# Mutations in an antibody Fv modelled against a cyanobacterial antitoxin domain

The target was the antitoxin Xre/MbcA/ParS-like toxin-binding domain-containing protein from Cyanobacteriota.

Target sequence (residues cited without a prefix): MVLLKAVRRAGEELGLKPQEIDQAIGKRARYSSSERLPKGNNRNFVRQMKVQIQSSMDPHTQQMMIASVLRLHRSLSALVGGDITLMRHWMATANRHTGGVPREQLQDPGQLVKLVQYLDAMRGRP

Starting Fv (heavy chain H:, light chain L:, each numbered sequentially): VH: QVQLKESGPGLVAPSQSLSITCTVSGFSLTRYYVHWVRQPPGKGLEWLGVIDTDGDTAYNSALMSRLSINRDNSKSQVFLKLNSLQTDDTAIYYCARDGEGFPFAFKYWGQGTLVTVSA VL: DIQMTQSPASLSASVGETVTITCRASENINRILAWYQHKQGKSPQLLVYNADFLEEGVPSRFSGSGSGTQFSLKINSLQPEDFGSYYCQHFGNSSFTFGGGTKLEIK

Co-folded model of the target and the binder:
């Protein structure tokens, strides 16, 4: 798929690990378990719930996430002239204007939109 | 409040090594880059190097054979080491953090520590 | 490596005058340029980032402009507290470069 290859390359240039970009676009189920629940609940149920949550990304949300990551990459690249080091720097550091660390915010659809809006506003300056 | 403070030896002999500690507060070293900058007497500012949020470093090419930057996240400290000191390494040494948002610029600076390299 | 050429190296002006300091990059750096004030005995202070964004708390008589390879810092209506040294700075392209500085002396 051309879009999937493009978004994975964009993620690499933004400094995301392969698993980080795949998680953001819903291509990789996240599996985790607690081997030592102190009390109460069925550990297998907790594991199944975590896998089900990870694998349930809505297809429209997935398409929006892919398009938004590609737009983020284009907007950031335009601001820094394609300098991958500067792109990774911006992604990795906390930003009070966006309310967090962009590399972490990218995982959430609402936060990712804020990142794109912020970058587009910066590009609109004289 | 964001603060950085350098602690260094003051006076060091030529050929020895310089070690300076930058102690930070008000932010995590895993969320911001920290840079080192120096100013020799009567001269301009000179960037030395940086440590990123993953602990990877980059150095001024003129100094990279003698320079190393390390950190200890649990102590909120960044360390500068400069080997094979010469008298022209005499300078005020600063650590600095970049700003929030889009600026690639040093918003927060330490007070600086003077290091004199003299026989 | 990117070379940053700052001019003038020193400047003398009276209170109330307007001065302009320039910085030229040896290649296109887009808008990735900052300006600092450095007074004797103090740490450097950020004035302008991303070419023309004024840092919070910096008086509005300071302004930055430019993009690409040519940049300026303008100080309107000089005040006694504006004396000191001024530096431009770029970060990127595997190097980090300050300009050579401008010493501003108030008459």
């Amino acid at each position: 798929m051309v879009l999937l290859k493009a978004v994975r390359r964009a993620g690499e240039e933004l400094g995301l690990k392969p698993q980080e970009i795949d998680q953001a676009i819903g291509k990789r189920a996240r599996y985790s378990s607690s081997e030592r629940l102190p009390k109460g609940n069925n550990r297998n149920f907790v594991r199944q719930m975590k896998v089900q949550i990870q694998s349930s990304m809505d297809p429209h949300t997935q398409q929006m996430m892919i398009a938004s990551v590609l737009r983020l990459h284009r907007s950031l690249s335009a601001l820094v002239g394609g300098d991958i080091t500067l792109m990774r720097h911006w992604m990795a550091t906390a930003n009070r204007h966006t309310g967090g660390v962009p590399r972490e915010q990218l995982q959430d659809p609402g936060q990712l939109v804020k990142l794109v809006q912020y970058l587009d506003a910066m590009r609109g300056r004289p | 409040q964001v603060q950085l403070k350098e602690s260094g030896p003051g006076l060091v002999a030529p050929s020895q090594s310089l070690s300076i500690t930058c102690t930070v507060s008000g932010f995590s070293l895993t969320r911001y880059y920290v840079h080192w900058v120096r100013q020799p007497p009567g001269k301009g500012l000179e960037w030395l190097g940086v440590i990123d949020t993953d602990g990877d470093t980059a150095y001024n090419s003129a100094l990279m054979s003698r320079l190393s930057i390390n950190r200890d996240n649990s102590k909120s400290q960044v360390f500068l080491k400069l080997n094979s000191l010469q008298t022209d390494d005499t300078a005020i040494y600063y650590c600095a953090r970049d700003g929030e948002g889009f600026p690639f610029a040093f918003k927060y600076w330490g007070q600086g520590t003077l290091v004199t390299v003299s026989a | 490596d990117i070379q940053m050429t700052q001019s003038p190296a020193s400047l003398s002006a009276s209170v109330g005058e307007t001065v302009t300091i320039t910085c030229r990059a040896s290649e296109n750096i887009n808008r990735i340029l900052a300006w600092y004030q450095h007074k004797q005995g103090k740490s450097p202070q950020l004035l302008v980032y991303n070419a023309d964004f004024l840092e919070e708390g910096v008086p509005s008589r300071f302004s930055g402009s430019g993009s690409g390879t040519q940049f300026s810092l303008k100080i309107n209506s000089l005040q006694p507290e504006d004396f000191g040294s001024y530096y431009c700075q770029h970060f990127g392209n595997s190097s980090f470069t300050f300009g050579g500085g401008t010493k501003l002396e108030i008459k």

All structures, and all judgements of whether binding rose, fell or held, were computed rather than measured.

## Serine in place of H:Phe102

For serine in place of H:Phe102, the predicted outcome was a large loss of affinity relative to the starting design. This CDR-H3 phenylalanine had rested against Leu79 and Met122, and the mutant could not be placed reliably on the target. A small, polar serine would presumably leave that hydrophobic surface uncovered.

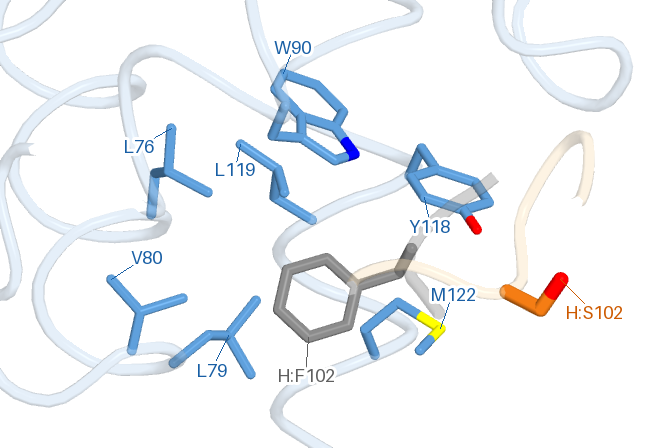
Serine in place of H:Phe102, overlaid on the earlier pose near Leu79 and Met122, with the old side chain gray, the new one orange and target residues blue. In every panel, a dashed line is a polar contact in that particular model; the discussion ignores those that don't recur across predictions.

## Tyrosine in place of H:Asp98

Binding was examined with tyrosine in place of H:Asp98, and the prediction fell far below the current lead, still the starting design. The CDR-H3 aspartate had hydrogen-bonded to His89. No dependable pose emerged, possibly because a bulky ring could not reproduce the geometry of a short carboxylate.

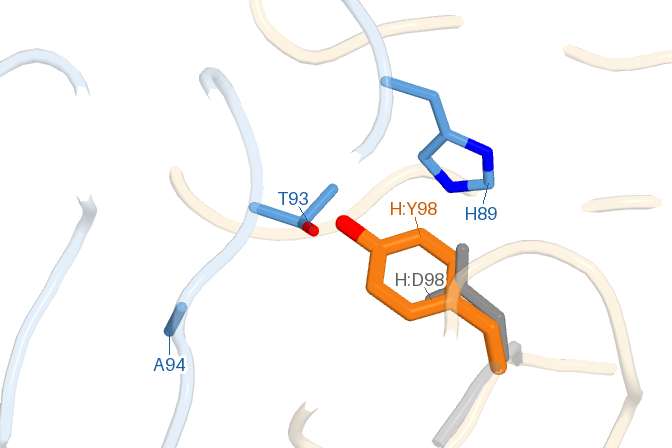
Tyrosine in place of H:Asp98, overlaid on the earlier pose near His89, Thr93 and Ala94.

## Leucine in place of H:Asp98

With leucine in place of H:Asp98, the Fv was predicted to bind much less strongly. Its position on the target was again uncertain. Leucine resembles aspartate in shape but cannot hydrogen-bond through its side chain, suggesting that a similar shape was not enough beside His89.

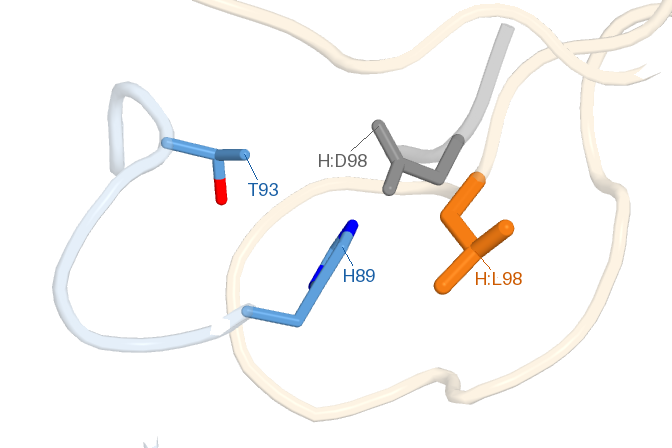
Leucine in place of H:Asp98, with His89 and Thr93.

## Tyrosine in place of H:Phe102

The mutant carrying tyrosine in place of H:Phe102 greatly underperformed the current lead in predicted binding. It yielded no trustworthy pose, although only a hydroxyl had been added. Together with the serine result, this suggested that the site by Leu79 and Met122 favored a large, wholly nonpolar group.

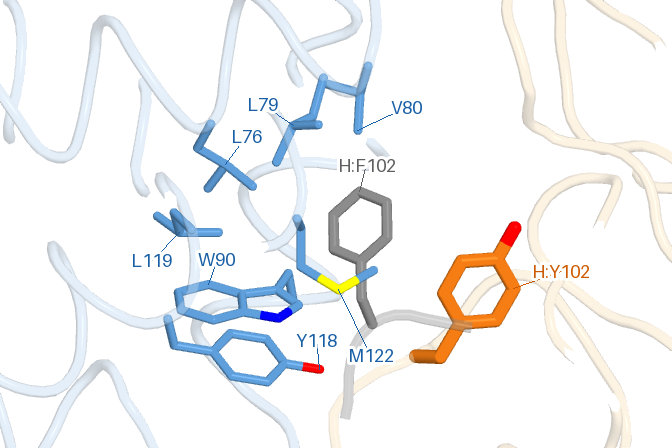
Tyrosine in place of H:Phe102, overlaid on the earlier pose near Leu79, Trp90 and Met122.

## Arginine in place of H:Tyr32

Relative to the current lead, arginine in place of H:Tyr32 made the Fv a far poorer predicted binder. The CDR-H1 tyrosine had lain against Ala94, whereas the mutant had no well-defined binding mode. A flexible, charged chain was probably a poor substitute for a flat ring against alanine's methyl group.

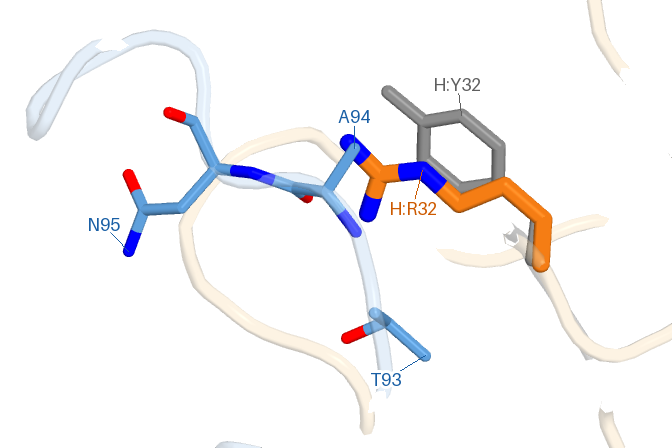
Arginine in place of H:Tyr32, overlaid on the earlier pose near Thr93, Ala94 and Asn95.

## Glutamine in place of H:Asp98

For glutamine in place of H:Asp98, a large loss of affinity was predicted. The pose was unreliable even though glutamine can form hydrogen bonds. With aromatic, aliphatic and neutral polar replacements all disfavored, the contact with His89 appeared to depend on aspartate's charge, its short reach, or both.

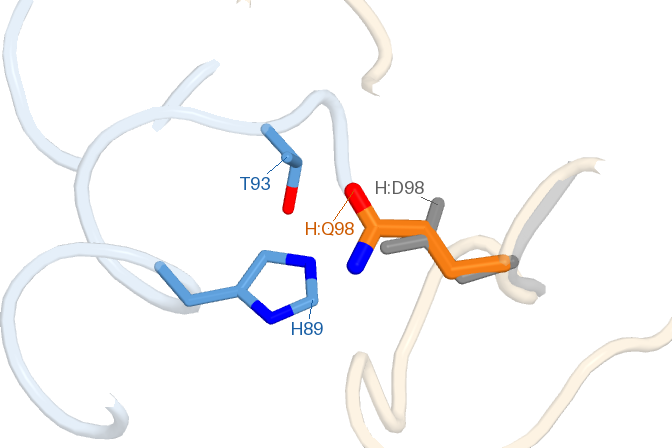
Glutamine in place of H:Asp98, with His89 and Thr93.

## Histidine in place of L:Asn30

Testing histidine in place of L:Asn30 gave approximate parity with the current lead in computed binding. The CDR-L1 asparagine had only grazed Leu79, Val80 and Gly81, while histidine settled against Gly81. This small contact apparently added little, and asparagine was retained.

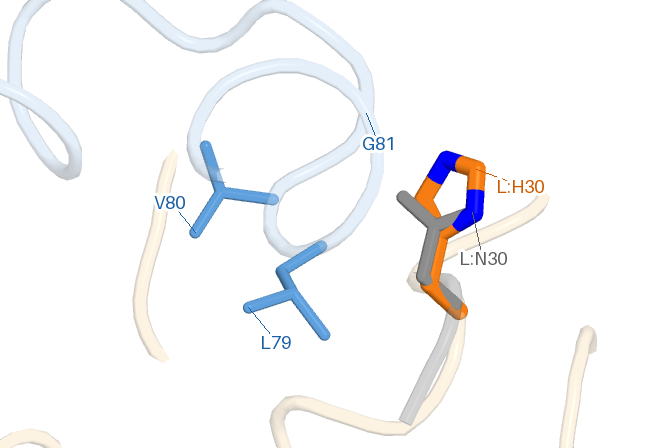
Histidine in place of L:Asn30, with Leu79, Val80 and Gly81.

## Glutamate in place of H:Asp54

Given glutamate in place of H:Asp54, the Fv was expected to bind about as strongly as before. Both acids formed a salt bridge from CDR-H2 to Arg103, whose flexible side chain could plausibly accommodate either length. Aspartate was kept.

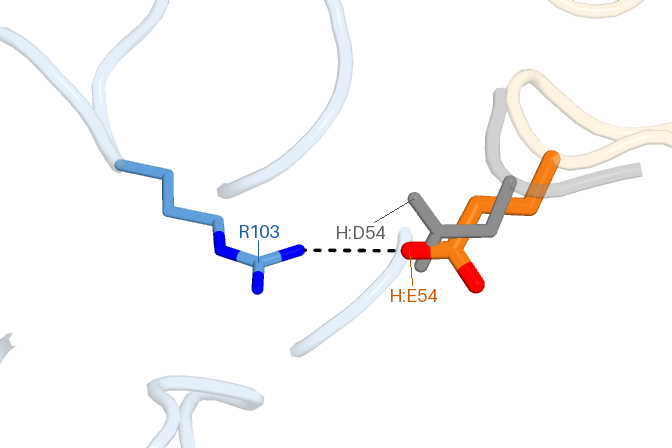
Glutamate in place of H:Asp54, with Arg103.

## Histidine in place of H:Glu100

The mutant with histidine in place of H:Glu100 fell far short of the current lead in predicted binding. The CDR-H3 glutamate had lain along Arg96 and formed a salt bridge with it. No credible pose was found for the mutant, consistent with a largely neutral histidine being unable to replace that charge pair.

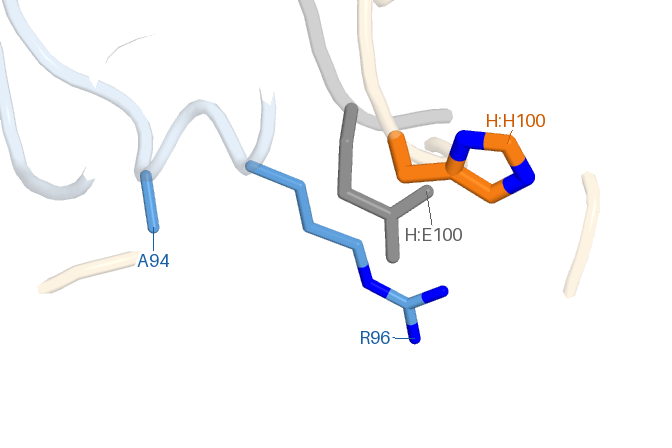
Histidine in place of H:Glu100, with Ala94 and Arg96.

## Aspartate in place of L:Arg31

Aspartate in place of L:Arg31 made the Fv a much poorer predicted binder than the current lead. The CDR-L1 arginine had sat near the like-charged Arg125 while hydrogen-bonding to the backbone of Pro126. Reversing the charge might have relieved repulsion, but the complex could no longer be modelled with confidence. The backbone bond may have mattered more than the nearby charge.

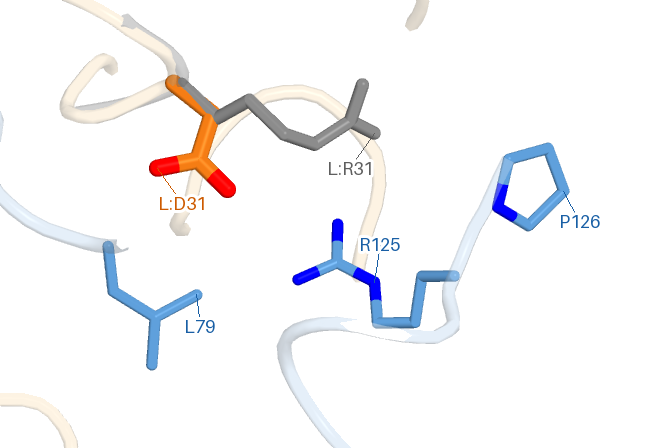
Aspartate in place of L:Arg31, overlaid on the earlier pose near Leu79, Arg125 and Pro126.

## Arginine in place of L:Asp52

For arginine in place of L:Asp52, the predicted outcome was a gain of affinity, and this mutant became the current lead. The CDR-L2 aspartate had formed a salt bridge with Arg125. Arginine instead hydrogen-bonded to the backbone of Met122, Arg125 and Pro126 and packed against the last two. Its long reach and multiple donors seemed to suit the carbonyls at the end of the target chain, outweighing the lost ion pair.

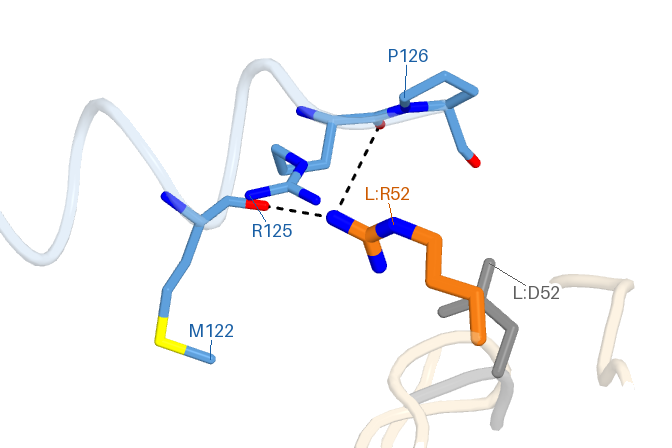
Arginine in place of L:Asp52, with Met122, Arg125 and Pro126.

## Glutamate in place of H:Pro103

When glutamate in place of H:Pro103 was examined, the result was a large predicted gain over the current lead, and the mutation was carried forward alongside L:Arg52. The CDR-H3 proline had packed against His89, Trp90 and Thr93; glutamate instead gave Arg96 a second acidic partner.

Nearby, H:Asp98 gained packing against His89, H:Phe102 reached Leu76, and H:Glu100 acquired a hydrogen bond to the Arg96 backbone. Hydrogen bonds were lost from H:Gly101 to Trp90 and Tyr118, and from L:Arg52 to Met122. The benefit may therefore have reflected both the new salt bridge and a resettling of the loop once proline's constraint was removed.

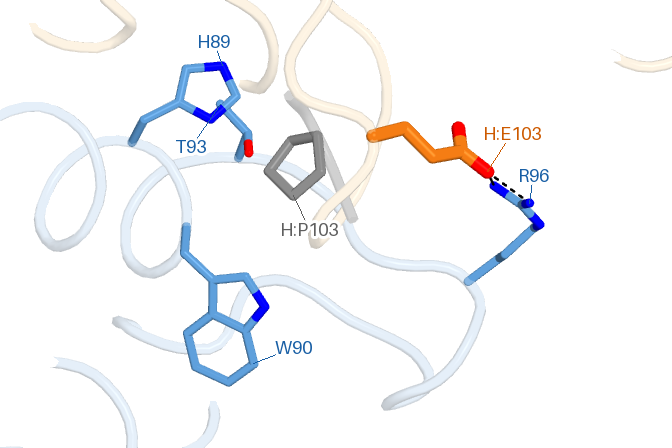
Glutamate in place of H:Pro103, with His89, Trp90, Thr93 and Arg96.

## Lysine in place of H:Tyr33

With lysine in place of H:Tyr33, the Fv was predicted to bind less strongly than the current lead. The CDR-H1 tyrosine had covered His89 and Thr93, whereas lysine packed only against His89, adding a hydrogen bond to it. H:Tyr32 picked up contact with Thr93, but L:Asn93 lost its backbone hydrogen bond to Asp83. A broad ring seemed to serve this surface better than a narrow, charged chain.

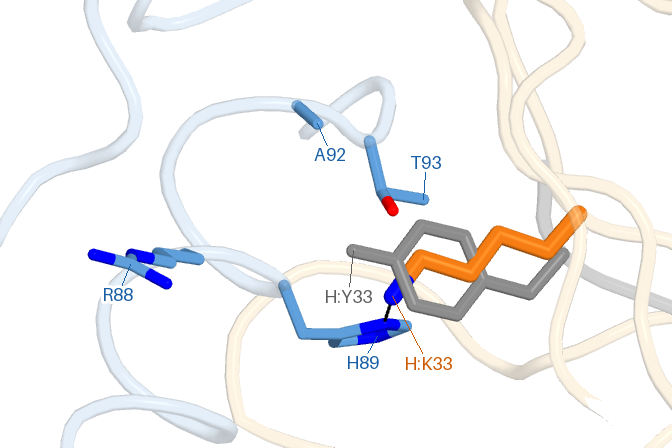
Lysine in place of H:Tyr33, with Arg88, His89, Ala92 and Thr93.

## Phenylalanine in place of L:Ile32

The mutant carrying phenylalanine in place of L:Ile32 outperformed the current lead in predicted binding and succeeded it. In CDR-L1, isoleucine had packed against Leu86 alone, while the ring spanned both Leu86 and Val80. L:Ser94 also gained a backbone hydrogen bond to Thr85. Fuller coverage of the hydrophobic patch was a likely reason for the improvement.

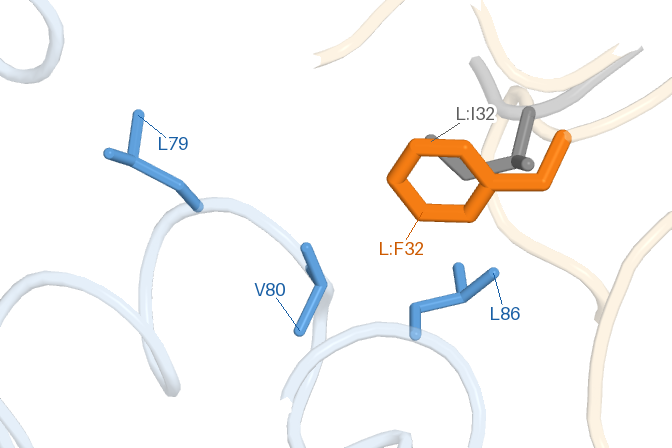
Phenylalanine in place of L:Ile32, with Leu79, Val80 and Leu86.

## Histidine in place of H:Arg31

Relative to the current lead, histidine in place of H:Arg31 gave a roughly equivalent predicted binder. This CDR-H1 position gave up its packing against Ala94 but kept the contact with Val101 and the backbone-to-backbone hydrogen bond with Ala94. Such a bond needs no particular side chain, which may explain the tolerance. Arginine was retained.

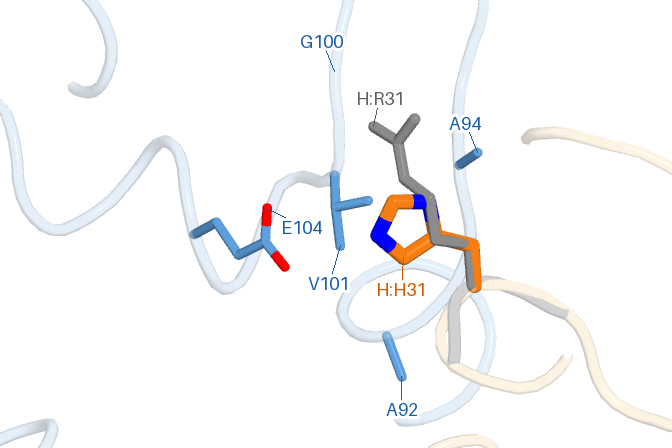
Histidine in place of H:Arg31, with Ala94, Val101 and Glu104.

## Tryptophan in place of H:Gly101

For tryptophan in place of H:Gly101, the prediction was a large loss of affinity. The CDR-H3 glycine had made only glancing contact with His89, Trp90, Ala94 and Asn95, while tryptophan packed against Arg96 and His97. The added contacts did not explain the loss; the loop may have needed glycine's small size or backbone freedom.

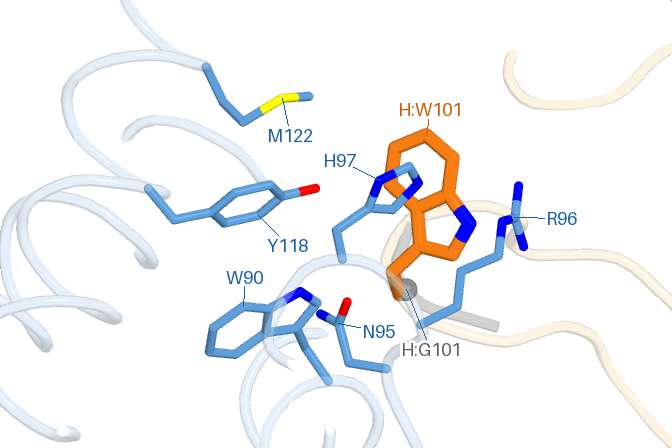
Tryptophan in place of H:Gly101, with Trp90, Asn95, Arg96 and His97.

## Isoleucine in place of H:Gly101

Binding with isoleucine in place of H:Gly101 was computed to be far weaker than for the current lead. Isoleucine packed against Asn95, Arg96 and His97, but the Fv shifted on the target. H:Tyr33 lost contact with Thr93, and H:Glu100 lost both its packing against Ala94 and its hydrogen bond to the Arg96 backbone. As with tryptophan, the position appeared ill suited to bulk.

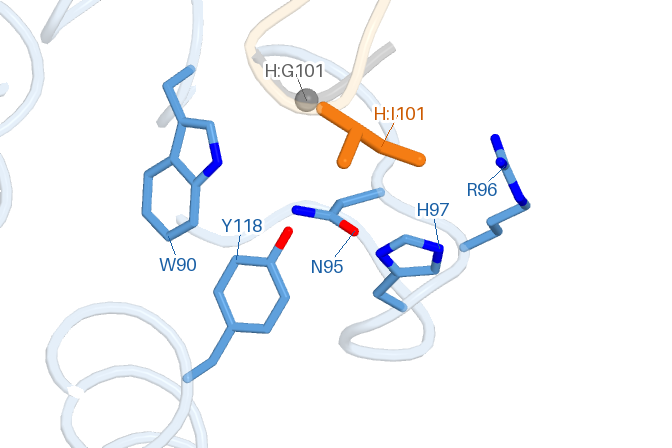
Isoleucine in place of H:Gly101, with Trp90, Asn95, Arg96 and His97.

## The final design and the target's preferences

The best design combined L:Arg52, H:Glu103 and L:Phe32. It had a confidently modelled interface and was predicted to bind far better than the starting Fv.

Final sequence: VH: QVQLKESGPGLVAPSQSLSITCTVSGFSLTRYYVHWVRQPPGKGLEWLGVIDTDGDTAYNSALMSRLSINRDNSKSQVFLKLNSLQTDDTAIYYCARDGEGFEFAFKYWGQGTLVTVSA VL: DIQMTQSPASLSASVGETVTITCRASENINRFLAWYQHKQGKSPQLLVYNARFLEEGVPSRFSGSGSGTQFSLKINSLQPEDFGSYYCQHFGNSSFTFGGGTKLEIK

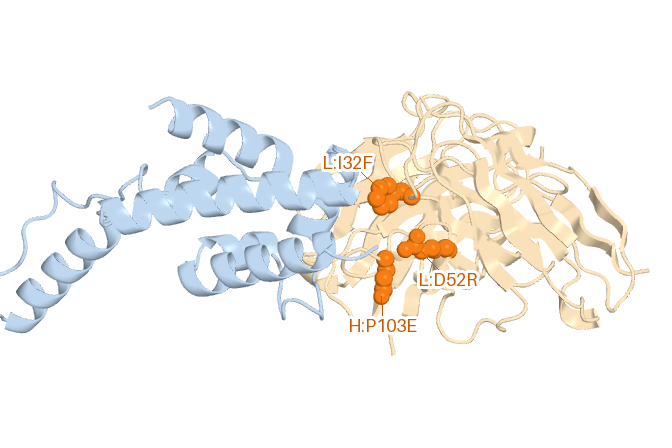
The final complex, with the target pale blue, the Fv pale orange and side chains that differ from the start shown as orange spheres.

The predictions favored nonpolar aromatic rings on the target's helical hydrophobic surface. H:Phe102 contacted Leu76, Leu79, Val80, Trp90, Leu119 and Met122, while L:Phe32 and H:Phe104 shared Val80 and Leu86. His89 was best served by the short acid H:Asp98, with the rings of H:Tyr33, H:Phe104 and L:Phe91 around it, and Ala94 by the ring of H:Tyr32.

Acids were favored opposite the target's basic loop and helix residues Arg96 and Arg103: H:Glu100 and H:Glu103 for the former, and either aspartate or glutamate at H:54 for the latter. Near Arg125 and Pro126, however, arginine was preferred to aspartate at both L:31 and L:52, although neither remained among the final model's main contacts.

The predictions argued against hydroxyl-bearing residues at H:102, neutral replacements for H:Asp98 or H:Glu100, basic chains in place of H:Tyr32 or H:Tyr33, and bulky side chains in place of H:Gly101.